Designing a minibinder against a bacterial ATPase

Our target was a bacterial ATPase, possibly just one domain of it, with this sequence: MMKGTKRYTPRKAMDTATDPYLNRQSPRENSVCRQCGAVFHNKRWYTSEQARPQAGKGGIDVLCPACQKIKDRFVGGVVTLTGRFLAEHRDEILKLIYNKEERSKQYNPLGRIISIHDMKDRIEITTTTDKLAQRIGQVLNKTYQGKVTYKWSDDVKLARVQWSR

The minibinder started out as: QELESIYGADPDDLFRFRRARNILSQLIFAGGDEELARKIVEKFVKALRYFKEHEPEIYEELMKFYEEFKERLRKSEIEYFEKIHQ

Folding the sequences together gives this model.
Amino acid sequence: MMKGTKRYTPRKAMDTATDPYLNRQSPRENSVCRQCGAVFHNKRWYTSEQARPQAGKGGIDVLCPACQKIKDRFVGGVVTLTGRFLAEHRDEILKLIYNKEERSKQYNPLGRIISIHDMKDRIEITTTTDKLAQRIGQVLNKTYQGKVTYKWSDDVKLARVQWSR
Amino acid sequence: QELESIYGADPDDLFRFRRARNILSQLIFAGGDEELARKIVEKFVKALRYFKEHEPEIYEELMKFYEEFKERLRKSEIEYFEKIHQ
């Protein structure tokens, strides 16, 4: 299974919305995101660490799709965490989630956590991509069990993930 | 901050708020397709009407987002929004 790039998925009734930030003209080779340092190289985005040798070699400063989403307040995924187990294990669970983001960046550098907010009765996490939100739900369910649900909007690239334990 | 004013909102309403922002953002990418743009504006206004009736604080936050985003929209999209927002 190929990793480290966004895979173009065949259209399906459940997940047919396209990411409008990725349907844009590609930037110039070796362009660098002025906000996060991601580099566009060989038709793909790489983190600044992955692409250090190519950074600044003839490209221009741009804003990568992930940072554009953040600027526009476009959210690709929302993960809602609830439950007594969550309350008792908050720091452990958040460490797992951050580790999942870090590992996922190796394959899709545009998938990032935007925010984590402690609310009265829940923790709410927002992400730039629907896939990262789904992967967070998957790792929580695999590691801790509990109840997880996944829903997608039909006409907007947005996933809703709920996990409770 | 915008999120602080609505943190007490019901999770479903906060999700609807985020979906509405995403809907409006799609106008940047409509590429002059007037029929698509009208459908997007209609969905956004539907969300505004829901919040105006049920969650006025969220309505105000969504209107603030629209006013910030408006300078990136086509004149025809703004005019249609104004026509049907009433």

Every structure and outcome here was computed, and none was checked by experiment.

The first candidate was Arg19Lys, in the binder's second helix. Arg19 made a hydrogen bond to the target's Ser153 and a salt bridge to its Asp155. The variant was predicted to bind about as strongly, and the starting sequence remained the working design. Lysine kept the salt bridge, lost the hydrogen bond and lay against the target's Leu158, which suggests that the positive charge mattered more than the exact group carrying it.

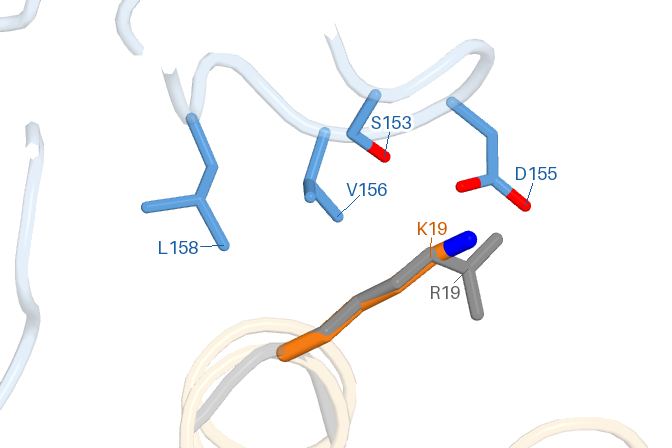
Arg19Lys, with the old side chain in gray, the new one in orange, and the target's Ser153, Asp155, Val156 and Leu158 in blue. These views use one predicted model apiece and draw its polar contacts as dashes; only those that persist from model to model count as bonds in the text.

Next came Phe15Gln, on the same helix, where the ring rested against the target's Val78, Leu158 and Arg160. If I had to sum up the prediction in a word, it would be worse. Glutamine still reached Leu158 and Arg160 but not Val78, and the binder's Arg19 lost its hydrogen bond to Ser153. A polar amide was presumably a poor cover for this greasy patch.

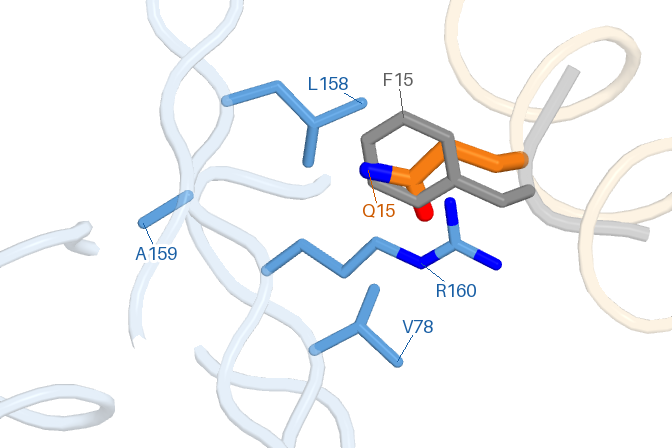
Phe15Gln with the target's Val78, Leu158, Ala159 and Arg160.

Asp10Glu lengthened an acidic side chain in the loop before the second helix, where it only grazed the target's Arg122. With this mutation, the binder was predicted to hold the target far less firmly. It could no longer be placed reliably, which so faint a contact did not explain. Aspartate often caps the start of a helix, so the cause may have lain within the binder.

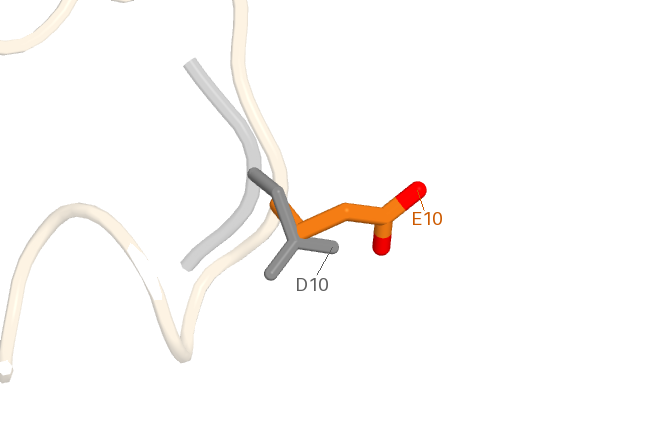
Asp10Glu, with the variant laid onto the earlier pose and no target residue near enough to draw.

Arg72Tyr took us to the binder's fourth helix, where Arg72 formed a salt bridge with the target's Asp72, which happens to share its number. This variant was expected to bind far less strongly. No trustworthy arrangement of the complex emerged. Tyrosine has no positive charge to offer an aspartate, so an anchor had likely been lost.

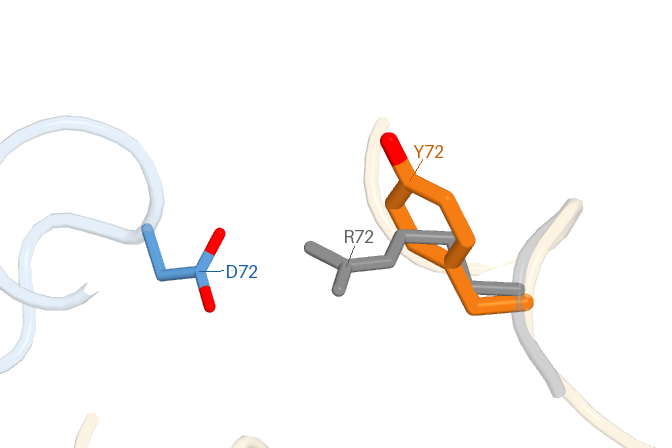
Arg72Tyr, laid onto the earlier pose, beside the target's Asp72.

Glu68Gln, a turn away, neutralized a residue that paired with the target's Arg73. The computed verdict, in brief, was much worse. The binder adopted a different pose, in which the glutamine made no lasting contact with the target. The missing salt bridge may have contributed, but with the whole pose changed, I could not pin the result on it.

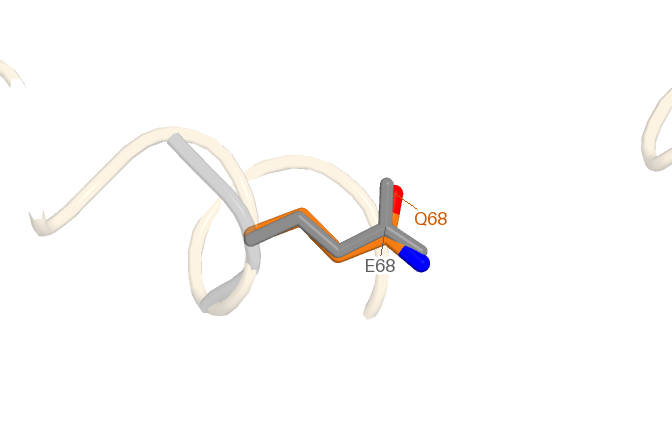
Glu68Gln, with the old binder laid onto the new pose and no target residue near enough to draw.

Arg18Glu reversed a charge on the second helix. The arginine formed a salt bridge with the target's Glu124 and leaned on its Thr126. With this mutation, the modelled binder held the target less firmly. The glutamate lay against the target's Val75 and Val78 instead, and the binder's Ser25 met the target's Phe74. Those contacts apparently could not make up for the lost pairing with Glu124.

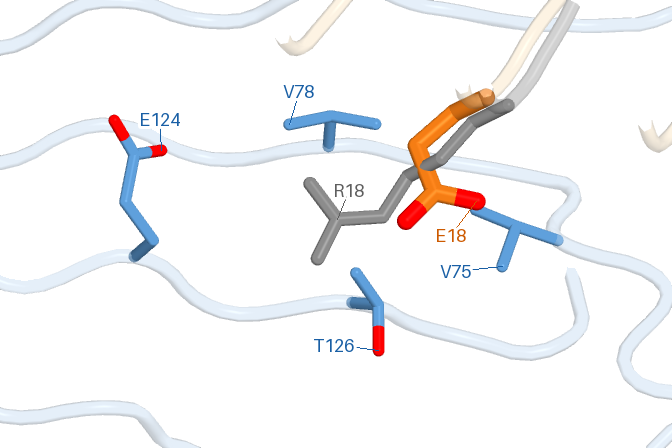
Arg18Glu among the target's Val75, Val78, Glu124 and Thr126.

Ala9Leu enlarged a loop residue whose backbone made a hydrogen bond to the target's Arg122. The variant was predicted to bind more strongly, and it became the working design. That bond persisted, and the binder's Pro11 gained a backbone hydrogen bond to the target's Arg160, while the salt bridge from Glu68 to the target's Arg73 disappeared. The leucine side chain found no partner on the target, so I would guess that it helped indirectly, by settling the loop.

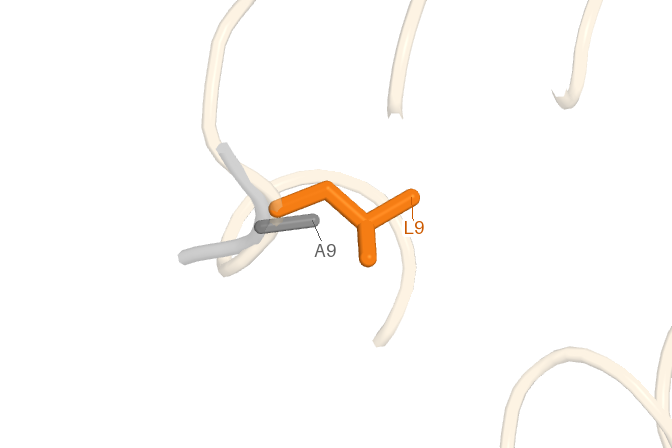
Ala9Leu, with no target residue near enough to draw.

Leu36His changed a residue in the third helix that had no consistent contact with the target. In a word, the prediction was neutral, and the working design stood. Histidine did not engage the target either, which probably explained the tolerance. The binder's Glu68 regained its salt bridge to Arg73, with no evident benefit.

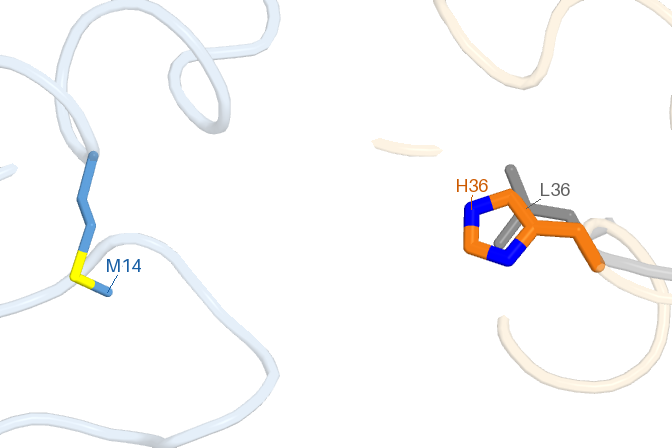
Leu36His near the target's Met14.

Asn22His returned us to the second helix. Asn22 nestled against the target's Phe74 and Val156 and made a hydrogen bond to the backbone of its Val75. With histidine there, the binder was predicted to grip the target far less firmly. Yet those contacts all survived, a hydrogen bond to the backbone of Val156 appeared, and the binder's Leu14 touched the target's Met119. The contacts did not explain the drop, though the larger ring may have strained a snug site.

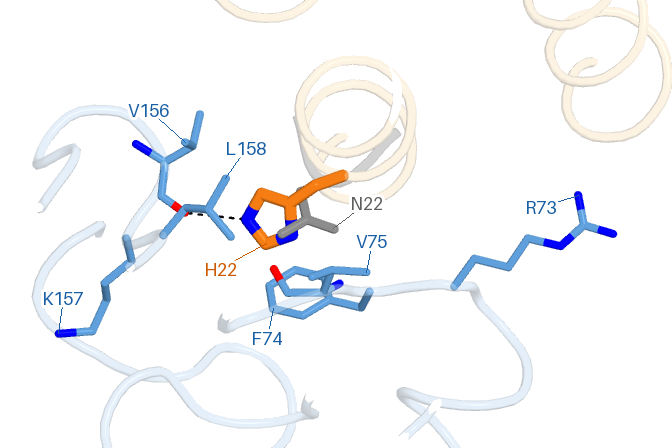
Asn22His with the target's Arg73, Phe74, Val75, Val156, Lys157 and Leu158.

Arg18Gly removed the side chain that lay along the target's Glu124 and Thr126 and formed a salt bridge with the glutamate. This variant was computed to bind far less strongly. Its position on the target became uncertain. Like Arg18Glu, it gave up the positive charge, but glycine also leaves nothing to fill the space and tends to loosen a helix, which could explain the larger loss.

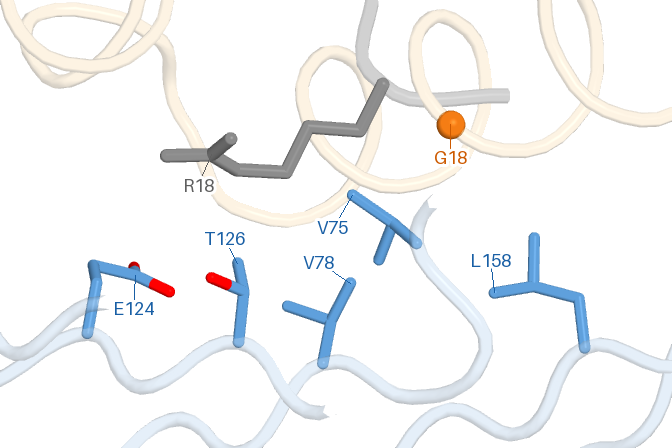
Arg18Gly with the target's Val75, Val78, Glu124, Thr126 and Leu158.

Phe69Arg, in the fourth helix, replaced a ring that rested against the target's Asp72. My word for this prediction would be better, and the mutation joined Ala9Leu in the working design. Oddly, the new arginine sat near the target's Arg73, a like charge. Elsewhere, the binder's Ser25 settled against the target's Tyr21 and Phe74 and made a hydrogen bond to the tyrosine, while its Ile23 left the target's Val156. The gain may have come from this reseating of the second helix, since the arginine's own contact did not account for it.

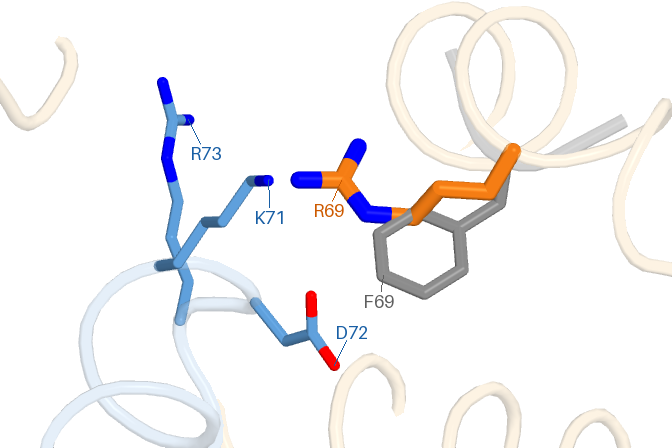
Phe69Arg beside the target's Lys71, Asp72 and Arg73.

Phe29Tyr added a hydroxyl to a ring on the second helix that lay against the target's Pro20, Tyr21 and Arg24. With it, the modelled binder held the target about as firmly, so the mutation was not carried forward. Tyrosine kept those contacts and added hydrogen bonds to the target's Asp72 and, through backbone, to Arg24. Meanwhile, the binder's Pro11 lost its bond to Arg160, Phe15 left Val78, and Phe65 left Arg73. The gains and losses seemed to cancel.

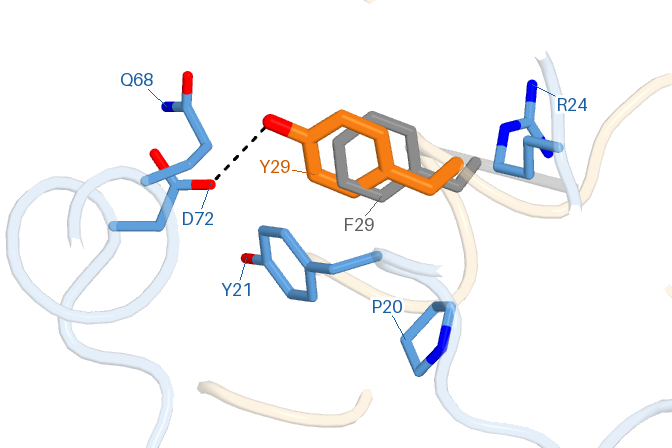
Phe29Tyr with the target's Pro20, Tyr21, Arg24, Gln68 and Asp72.

Arg72Leu put a hydrophobic side chain in place of the arginine that paired with the target's Asp72. The variant was predicted to bind far less strongly. Leucine kept no regular contact with the target, and the binder's Ser25 let go of Tyr21, although its Glu68 paired with Arg73 again. Together with Arg72Tyr, this pointed to a need for positive charge opposite the aspartate.

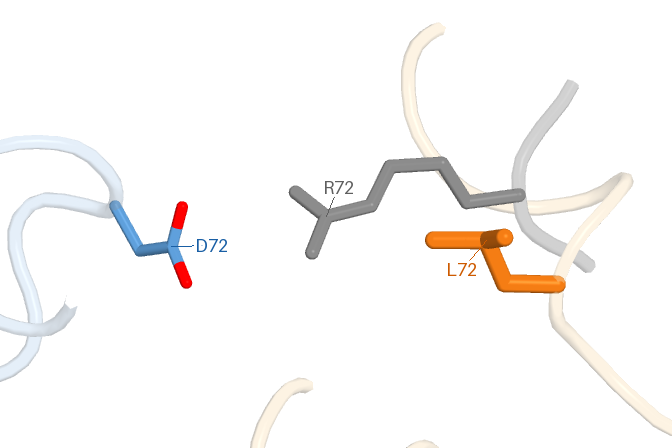
Arg72Leu opposite the target's Asp72.

Arg21Gln, in the second helix, removed the charge from a residue lying against the target's Arg73, itself positive. Summed up briefly, the prediction was much worse. The pose shifted and glutamine only brushed Arg73. The binder's Arg18 also lost touch with the target's Thr126, and its Arg19 with Val156 and Leu158. Arginines can stack despite their charges, and that close fit may have helped hold the helix in place.

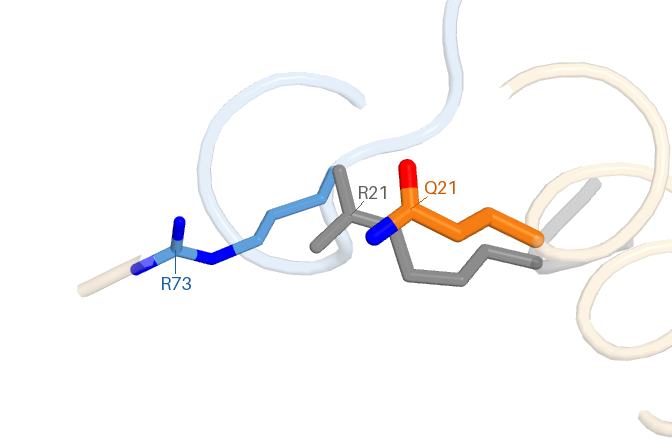
Arg21Gln beside the target's Arg73.

Arg69Ala cut back the fourth-helix arginine that sat near the target's Arg73. With alanine, the binder was expected to hold the target far less firmly. It had no dependable placement at all, even though a like-charge pairing was gone. Since both phenylalanine and arginine had supported a pose, I inferred that this position needed a large side chain.

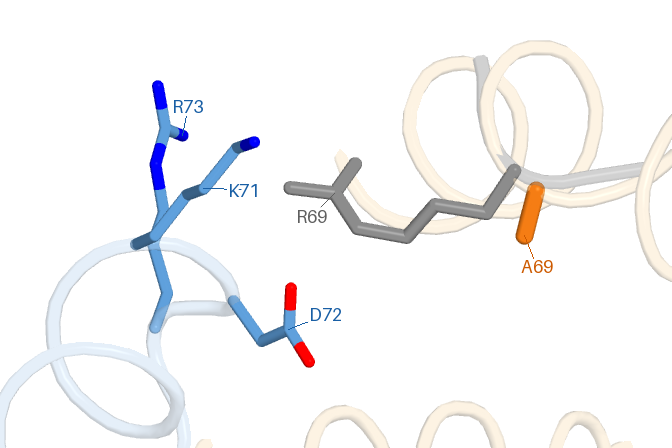
Arg69Ala, laid onto the earlier pose, with the target's Lys71, Asp72 and Arg73.

The best design overall was therefore Ala9Leu + Phe69Arg, which had a confidently modelled interface and was predicted to bind better than the start. Its sequence was: QELESIYGLDPDDLFRFRRARNILSQLIFAGGDEELARKIVEKFVKALRYFKEHEPEIYEELMKFYEERKERLRKSEIEYFEKIHQ

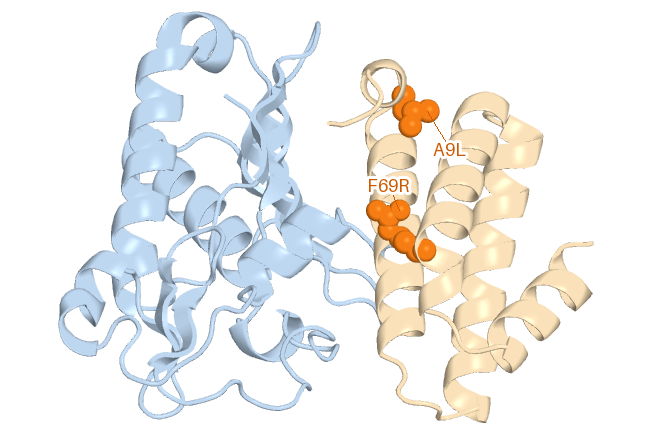
The final complex, with the target in pale blue, the binder in pale orange, and the Ala9Leu + Phe69Arg side chains as orange spheres.

So what did this target want? The predictions favored an interface carried mainly by the binder's second helix. That meant a hydrophobic ring at position 15 for the target's Val78 and Leu158, arginine at 18 for Glu124, and arginine or lysine at 19 for Asp155. It also meant arginine at 21 against Arg73, the compact asparagine at 22 by the backbone of Val75, and phenylalanine or tyrosine at 29 against Pro20, Tyr21 and Arg24. On the fourth helix, they favored arginine at 72 for the target's Asp72 and a large residue at 69, with arginine ahead of phenylalanine. In the loop, they favored leucine at 9 and aspartate at 10.

The predictions argued against removing the charges that faced the target's Glu124 and Asp72, enlarging the binder's Asn22, and swapping its Glu68 for glutamine, even though that residue's salt bridge proved dispensable. They also warned against trimming an arginine merely because it sat near another, or assuming that an extra hydrogen bond would improve a design.